Editing a two-helix binder against a PIN domain, round by round

The starting design is a small protein of two helices joined by a loop, and it lies with both helices against its target, a PIN domain-containing protein from Streptosporangiales. PIN domains are best known as nucleases. Every structure and every outcome here is computed, not measured, and any of the predicted binding effects could be mistaken.

Target: MGRGGHEGHEGDGGGAPPGTDGQGRRVMEGCVLDTGALIALERRGKQQYLTALLRELGREGEIIVSAGSLAEAWRGTPRQAALAMLLRRPSTQVVEITVPVAKAIGVFLGLRQDGDDLVDAHVVMLARRHHVPVITTDPSDLRALDPKLTVLQI
Starting design: DEEEEEEEVEELKKEYEKVLKNWSKAIEEKKKRLDSSEGSENTYRNLVRIYLIAKRLFIKFLKKNQ

Computed backbone of the complex, before any changes:
């Protein structure tokens, strides 16, 4: 009668990837954080605000982070405790740069011909895929890659 | 030090105000695209939801520090 100890999970997280089938809307509640937003979690003036905001956003949506942005921001210091806590929450999705993702980034940059930062490209691609804004400290490089990108500047 | 704490509160207040100003501009931009049929209503609603969360947090901050 048992199925070998496989435990079902009925949560709303981690189901089929949004928007991959092209059949329905892929509108996802939440946001993408770029490198600058991750670094802002270390800064006294922004940490309390961002921590509270991201906690509330994560209640009904996803916080999406490129693994590239994480690599640029992470140093493993005690000042990054807020970032470490963000990364541990179930609502935070860190998206790896696998071979298929790396190839998609290359195609994206080649089509733009003025792209110069693979991490910014990945951030833009994630925001487009999930139909969510990017929270950023400096939107200029992201807007150079996608002038129509929805950005929320902090 | 009491003076240092007041400076920290004032700095955080300025950060909230800056963020809300920047985000209201982003909402206005998205609204214009929606009105011209270049945007998605669901994307606009998500943006407004995020803004309202930020605004609620700011109001809570003000009550706590008055």
């Amino acid at each position: 009668m048992g199925r070998g100890g496989h435990e079902g999970h009925e949560g709303d997280g981690g189901g089929a990837p949004p928007g991959t089938d092209g059949q329905g809307r892929r509108v996802m509640e939440g946001c993408v954080l770029d490198t600058g937003a991750l670094i802002a979690l270390e800064r006294r003036g922004k940490q309390q605000y961002l921590t509270a905001l991201l906690r509330e956003l994560g209640r009904e949506g996803e916080i999406i982070v490129s693994a590239g942005s994480l690599a640029e921001a992470w140093r493993g210091t005690p000042r990054q405790a807020a970032l470490a806590m963000l990364l541990r929450r179930p609502s935070t999705q860190v998206v790896e740069i696998t071979v298929p993702v790396a190839k998609a980034i290359g195609v994206f940059l080649g089509l733009r011909q003025d792209g110069d930062d693979l991490v910014d490209a990945h951030v833009v691609m994630l925001a487009r895929r999930h139909h969510v804004p990017v929270i950023t400290t400096d939107p200029s490089d992201l807007r150079a890659l996608d002038p129509k990108l929805t950005v929320l500047q902090i | 030090d009491e003076e240092e704490e007041e400076e920290e509160v004032e700095e955080l207040k300025k950060e909230y105000e800056k963020v809300l100003k920047n985000w209201s501009k982003a909402i206005e931009e998205k609204k214009k695209r929606l009105d011209s049929s270049e945007g998605s209503e669901n994307t606009y609603r998500n943006l407004v939801r995020i803004y309202l969360i930020a605004k609620r947090l700011f109001i809570k901050f003000l009550k706590k520090n008055q």

In the starting model, the binder's first helix runs past the target's R44, K46, Q48 and Y49, and then on toward L152, Q153 and I154. E8 and E15 form salt bridges with the target's R44 and K46, W23 lies against L53, L152 and I154, and E29 pairs with R143. The second helix brings a greasy stripe, L47, I50, I53 and L57, to the target's A52, L53, L57, P133, T150 and L152. Each candidate below changes a few residues of the template, which is the best design so far.

The first candidate carries E to Y at position 8 and S to E at position 24. In the template, E8 makes a salt bridge with the target's R44, while S24 has no steady contact. Given these two substitutions, the variant is expected to surpass the template in binding the target, so it becomes the new template. Y8 now lies against R44, hydrogen-bonds to its backbone and also reaches Q48. E24 still touches nothing. A likely reason is that tyrosine offers both a broad ring and a polar group, which may more than make up for the lost charge pair.

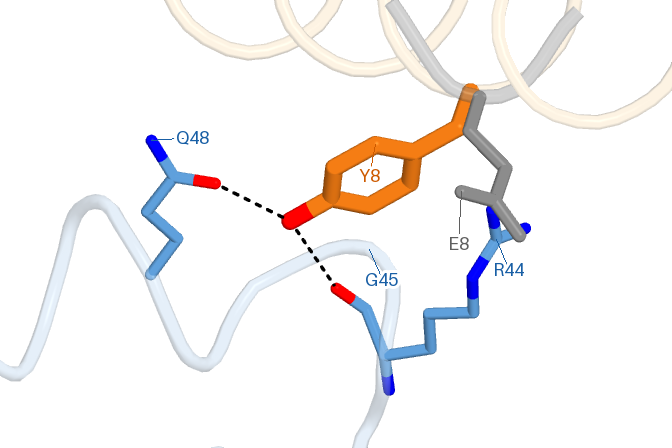
Close-up of E to Y at position 8, old side chain in gray and new one in orange, with the target's R44, G45 and Q48 in blue. Each close-up shows one of several predicted models, with close polar atoms joined by dashes; some don't hold up in repeat predictions, and the text doesn't count them.

Next come K to H at position 30 and T to V at position 43. K30 only grazes the target's T150. T43 pairs backbone to backbone with H131, adds a side-chain hydrogen bond to the H131 backbone, and rests on T150. The affinity of this variant probably stays level with the template's, and the template is kept. H30 gains a hydrogen bond to T150. V43 loses the side-chain hydrogen bond but keeps the backbone pairing and lies against H131, V132 and T150. Greasy contact may be standing in for the lost polar one.

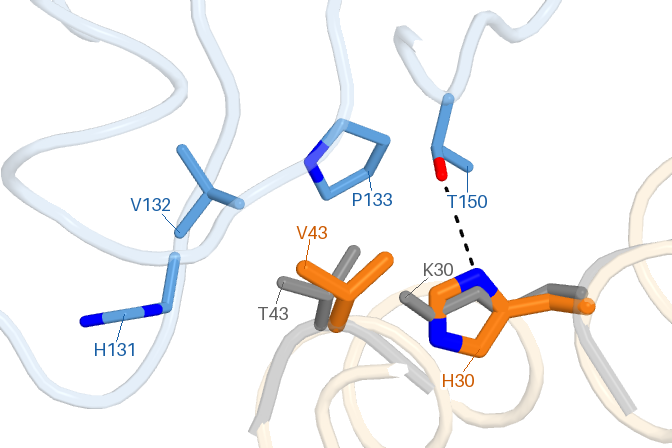
Close-up of T to V at position 43 and K to H at position 30, with the target's H131, V132, P133 and T150.

The third candidate has E to Q at position 15 and I to Y at position 53. E15 holds a salt bridge with the target's K46 and rests on Y49, and I53 sits against L53 and E56. If both substitutions are made, the binder is predicted to bind the target much worse, and the template stands. Q15 has only faint contact with G45, K46 and Y49. Y53 reaches E56, L57 and E60 but gives up L53. The pair can't be separated, though glutamine's lack of charge probably costs something beside a lysine.

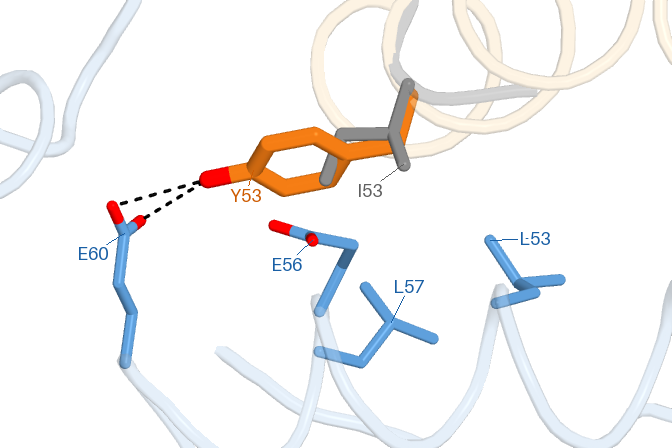
Close-up of I to Y at position 53, the old binder laid onto the new pose, with the target's L53, E56, L57 and E60.

Now N to L at position 22 and W to Q at position 23. N22 brushes the target's Q153. W23 is the big aromatic of the first helix, covering L53, L152 and I154 and hydrogen-bonding to the backbone of Q153. When the two are introduced into the template, binding to the target is predicted to be left essentially unchanged, so the template remains. Q23 keeps only L152, while L22 now rests firmly on Q153. The new leucine may offset part of what the tryptophan gave up.

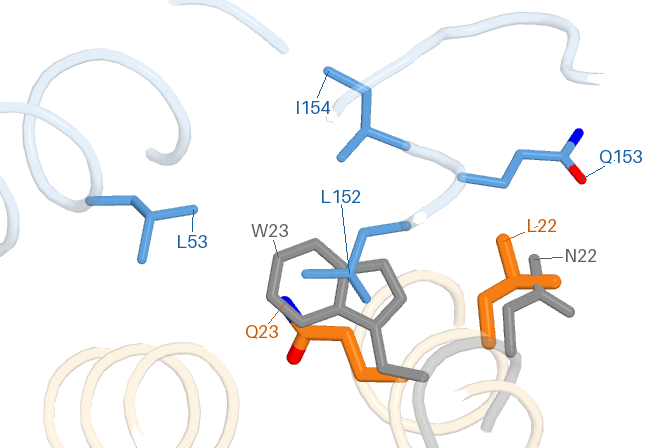
Close-up of W to Q at position 23 and N to L at position 22, with the target's L53, L152, Q153 and I154.

The next candidate combines E to D at position 29 with N to D at position 42. E29 forms a salt bridge with the target's R143. N42, at the start of the second helix, hydrogen-bonds to the backbones of M28 and H131 and rests on both residues. Given this pair, the variant is expected to fall short of the template in binding the target, and it is set aside. D29 has no steady contact, and D42 keeps only its packing on H131. Aspartate is shorter than glutamate, which may be why the link to R143 is lost, but position 42 could matter as much.

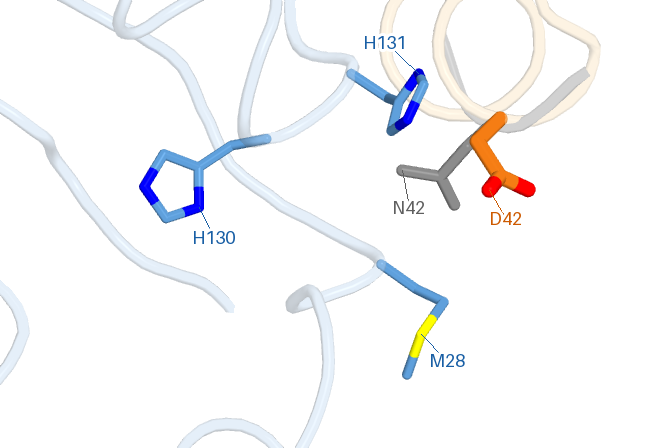
Close-up of N to D at position 42, with the target's M28, H130 and H131.

Four substitutions follow: E to V at position 5, E to I at position 29, R to N at position 33 and L to F at position 47. E5 touches nothing steadily, E29 pairs with the target's R143, R33 lies along K148, and L47 sits on T150 and L152. This variant's affinity probably sinks far below the template's, which stays in place. V5, I29 and N33 all lack steady contacts, while F47 touches the same two residues as the leucine did. The likeliest cost visible here is the charge pair with R143, which isoleucine can't form, though the four effects are not separated.

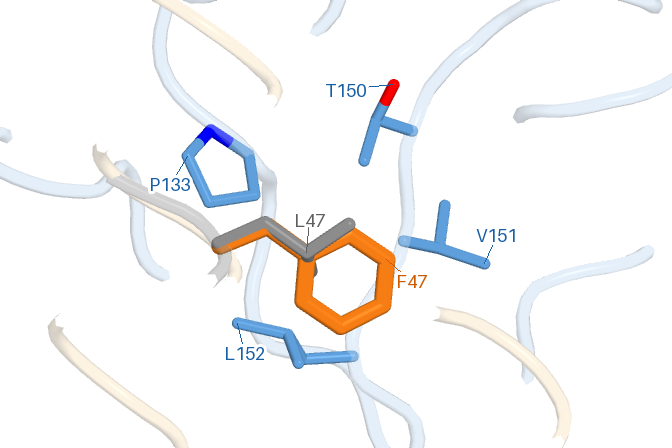
Close-up of L to F at position 47, with the target's P133, T150, V151 and L152.

Another set of four is E to P at position 11, T to D at position 43, L to M at position 47 and L to N at position 57. E11 grazes the target's G45. T43 holds its hydrogen bonds to H131 and its place on T150, L47 covers T150 and L152, and L57 nestles against A52 and L53. If all four are made, the binder is predicted to bind the target less well, and the template is unchanged. P11 loses its light touch, D43 loses its hydrogen bonds to H131, M47 keeps T150 but not L152, and N57 has only weak contact around A52, L53 and E56. A polar asparagine is probably a poor match for that greasy spot, but any of the others may share the blame.

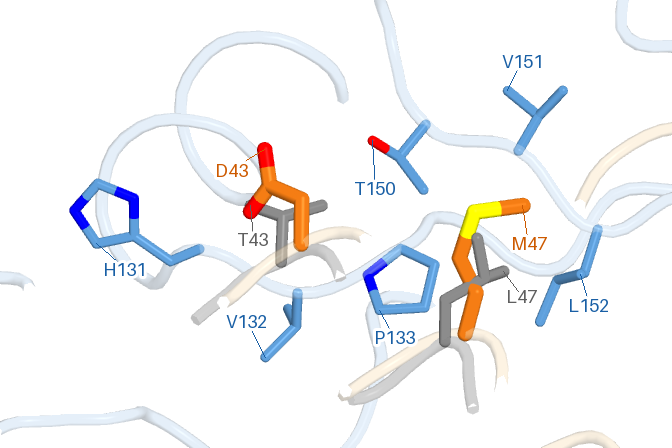
Close-up of L to M at position 47 and T to D at position 43, with the target's H131, V132, P133, T150, V151 and L152.

Then come E to P at position 5, L to A at position 12, K to V at position 30 and R to W at position 33. E5 has no steady contact, L12 rests on the target's Q48 and Y49, K30 skims T150, and R33 lies along K148. When these are introduced into the template, binding to the target is predicted to be weakened, and the template carries on. A12 barely meets Q48, and W33 finds no steady partner, although V30 does settle on T150. Alanine is probably too small to fill leucine's place at position 12, but nothing isolates that loss.

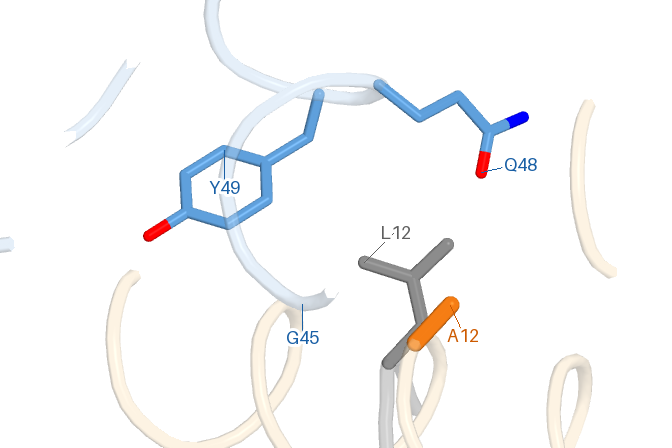
Close-up of L to A at position 12, with the target's G45, Q48 and Y49.

The next candidate has I to L at position 50 and I to P at position 53, both in the second helix. I50 touches the target's L57, P133 and L152, and I53 touches L53 and E56. Given the two substitutions, the variant is expected to fall far short of the template in binding the target, so the template holds. L50 keeps all its partners. P53 keeps L53 but loses E56, and on the first helix L12 lets go of Q48 and Y49. Proline tends to disrupt a helix, which makes it the more likely culprit.

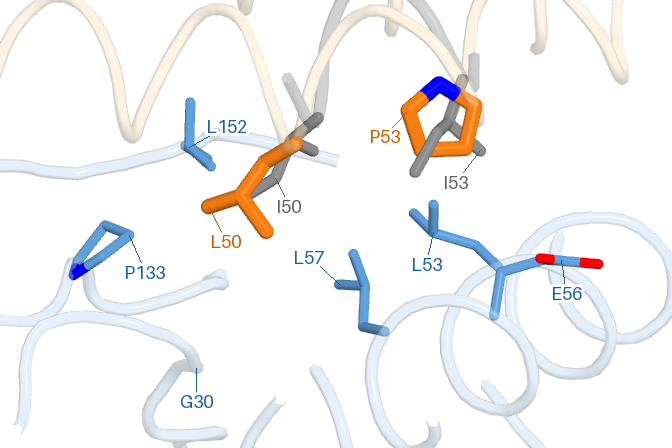
Close-up of I to L at position 50 and I to P at position 53, the old binder laid onto the new pose, with the target's G30, L53, E56, L57, P133 and L152.

Two substitutions to alanine come next: W to A at position 23 and K to A at position 30. W23 still covers the target's L53, L152 and I154 and hydrogen-bonds to the Q153 backbone, and K30 still only skims T150. This variant's affinity probably rises above the template's, and it takes over as the template. A23 and A30 hardly touch the target, yet the neighboring N22 now hydrogen-bonds to the Q153 backbone and rests on that residue. N22 may be taking over part of the tryptophan's role, but the contacts don't fully explain a gain.

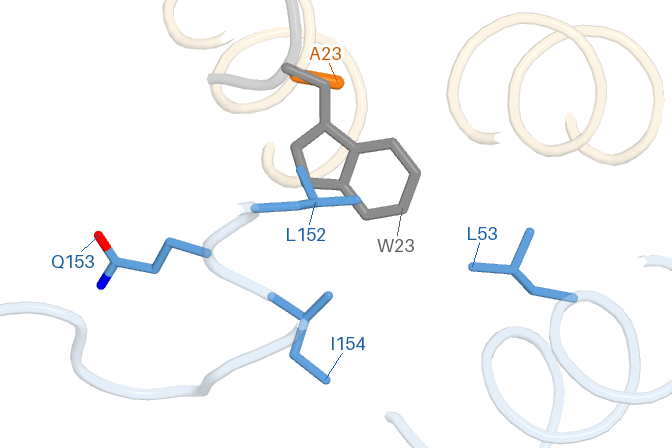
Close-up of W to A at position 23, with the target's L53, L152, Q153 and I154.

On this new template, the next candidate makes E to K at position 15, E to R at position 38, N to D at position 42 and L to F at position 57. E15 and E38 pair with the target's K46 and K148. N42 hydrogen-bonds to the backbones of M28 and H131, and L57 sits on A52 and L53. If these four are made, the binder is predicted to bind the target worse, and the template stays. K15 only grazes G45, R38 now faces K148 with like charge, and D42 again loses its hydrogen bonds. F57 keeps its partners and adds E56. Placing positive charge near lysines probably swaps attraction for repulsion, though the set is not untangled.

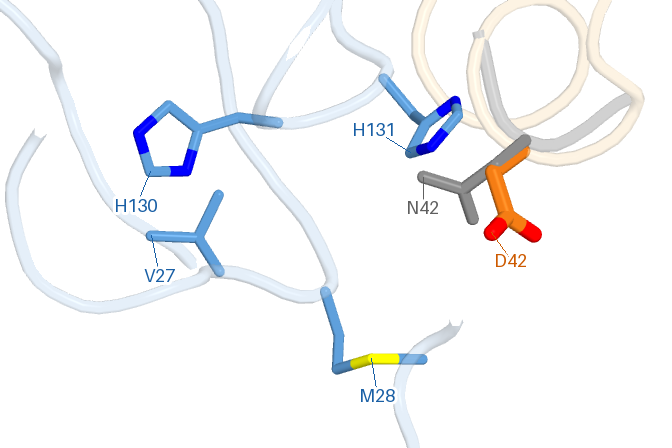
Close-up of N to D at position 42, with the target's V27, M28, H130 and H131.

A gentler pair is I to V at position 53 and L to I at position 57. I53 rests on the target's L53, E56 and L57, and L57 on A52 and L53. When they are introduced into the template, binding to the target is predicted to be essentially unchanged, and the template is retained. V53 and I57 keep every one of those contacts. All four side chains are greasy and similar in size, which probably explains the tie.

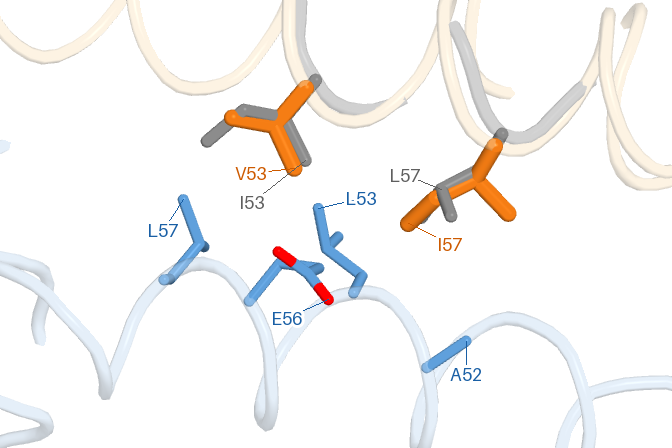
Close-up of I to V at position 53 and L to I at position 57, with the target's A52, L53, E56 and L57.

The L to I substitution at position 57 returns, now beside T to S at position 43. T43 hydrogen-bonds to H131 and rests on the target's V132, P133 and T150, while L57 keeps its place on A52 and L53. Given this pair, the variant is expected to equal the template in binding the target, so nothing is carried forward. S43 keeps the hydrogen bonds to H131, adds one to the V132 backbone, and holds on to T150 alone by packing. Serine is still small and polar like threonine, which may be enough here.

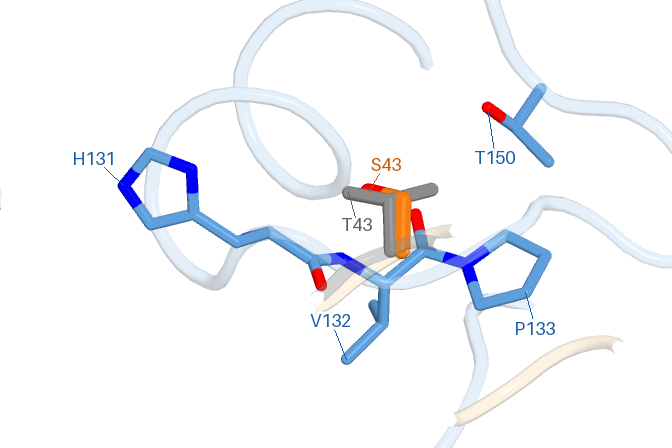
Close-up of T to S at position 43, with the target's H131, V132, P133 and T150.

Four more substitutions arrive together: L to V at position 12, T to V at position 43, N to S at position 46 and A to L at position 54. L12 lies on the target's Q48 and Y49, and T43 is as before. N46 hydrogen-bonds to the backbones of M28 and G30 and rests on E29 and P133, and A54 just grazes L53. This variant's affinity probably rises above the template's, and it becomes the new template. V12 keeps Q48, V43 keeps its backbone pairing, and S46 keeps G30 but not M28. L54 now covers Y49 and L53, and that extra greasy surface is a plausible source of the gain, though not an isolated one.

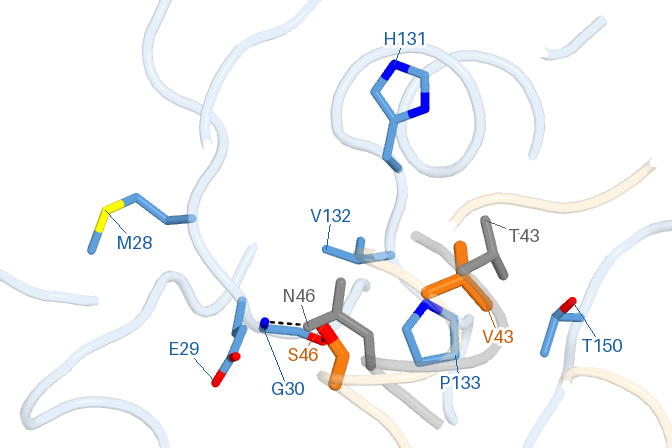
Close-up of T to V at position 43 and N to S at position 46, with the target's M28, E29, G30, H131, V132, P133 and T150.

The next candidate turns two of those back: V to T at position 43 and S to N at position 46. V43 lies against the target's H131, V132 and T150, and S46 touches E29 and P133 and hydrogen-bonds to the G30 backbone. If both are reverted, the binder is predicted to bind the target equally well, and the template stays. T43 regains its side-chain hydrogen bond to H131, and N46 regains M28. The previous gain therefore probably rests more on positions 12 and 54 than on this pair.

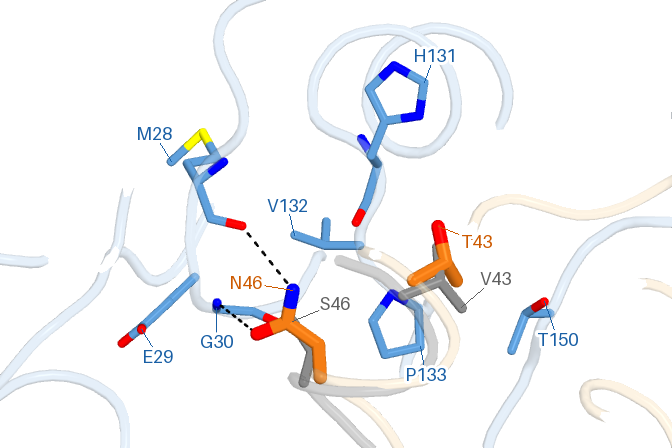
Close-up of V to T at position 43 and S to N at position 46, with the target's M28, E29, G30, H131, V132, P133 and T150.

Back on the first helix, the substitutions are E to A at position 11 and E to D at position 15. E11 forms a salt bridge with the target's R44 and rests on G45. E15 pairs with K46 and touches G45 and Y49. When the two are introduced into the template, binding to the target is predicted to stay about the same, and the template is kept. A11 touches nothing steadily, but the binder's E5 now pairs with R44. D15 holds its salt bridge with K46, so keeping the negative charge there probably matters more than its exact length.

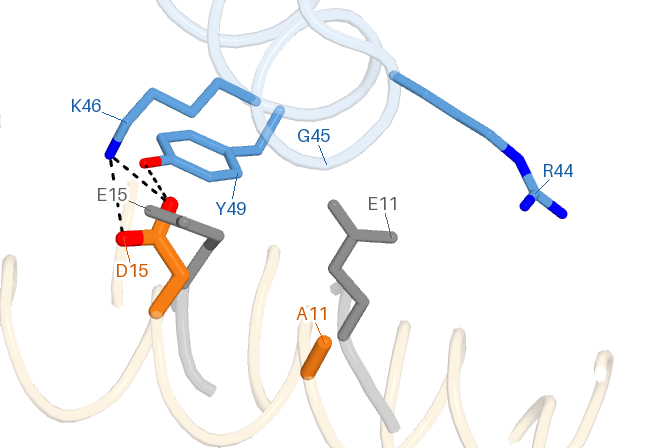
Close-up of E to D at position 15 and E to A at position 11, with the target's R44, G45, K46 and Y49.

The last candidate has Y to H at position 16 and L to V at position 54. Y16 rests on the target's Q48 and Y49 and hydrogen-bonds to Q48, and L54 covers Y49 and L53. Given this pair, the variant is expected to equal the template in binding the target, and the template is not replaced. H16 keeps Y49 but loses Q48, and V54 keeps L53 but loses Y49. Histidine is still aromatic and valine still greasy, which may be why so little changes.

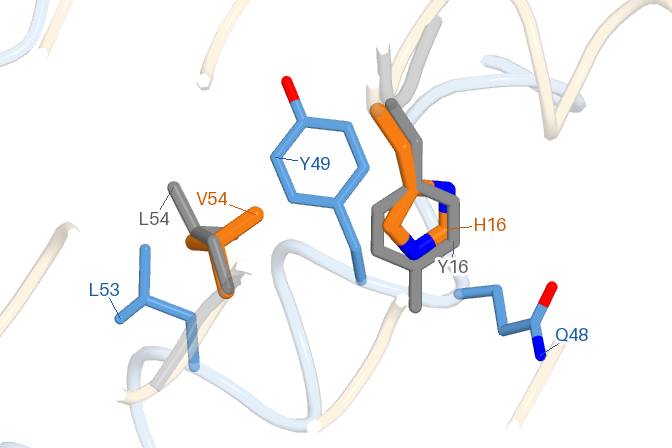
Close-up of Y to H at position 16 and L to V at position 54, with the target's Q48, Y49 and L53.

The overall best is thus the candidate that brought in V12, V43, S46 and L54, on top of Y8, E24, A23 and A30. It is predicted to bind far better than the starting design.

Final design: DEEEEEEYVEEVKKEYEKVLKNAEKAIEEAKKRLDSSEGSENVYRSLVRIYLILKRLFIKFLKKNQ

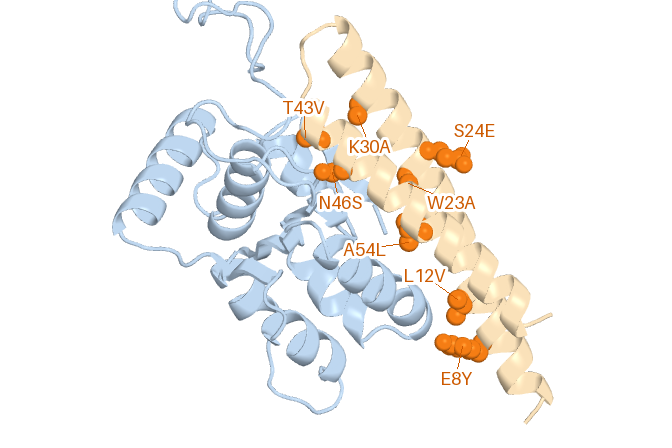
The whole final complex, target in pale blue and binder in pale orange, with the side chains that differ from the start shown as orange spheres.

What does this target want from a binder? On the first helix, the predictions favor a negative charge at position 15, facing the target's K46. Glutamate and aspartate both hold up, while glutamine and lysine appear only in weaker sets. Tyrosine at position 8 suits R44 and its surroundings. Position 12 accepts leucine or valine, while alanine appears only in a weaker set. Glutamate at 29 and arginine at 33 look worth keeping, since every set that changes either one falls behind, though never with that change alone.

On the second helix, the predictions favor compact greasy residues against the target's L53 and its neighbors: isoleucine or valine at 53, leucine or isoleucine at 57, and leucine or valine at 54. Leucine is the safe choice at 47. Asparagine at 42 seems better than aspartate, which falls behind in both of its sets. Position 43 tolerates threonine, serine or valine, but aspartate there comes with a loss.

Some places are forgiving. Position 23 doesn't need its tryptophan, and 11, 16 and 46 each accept a swap. The things to avoid are proline within the helices, positive charge facing K46 or K148, and polar side chains in the greasy patch. Most of these warnings come from substitutions made together, so they are best read as leanings to test one at a time.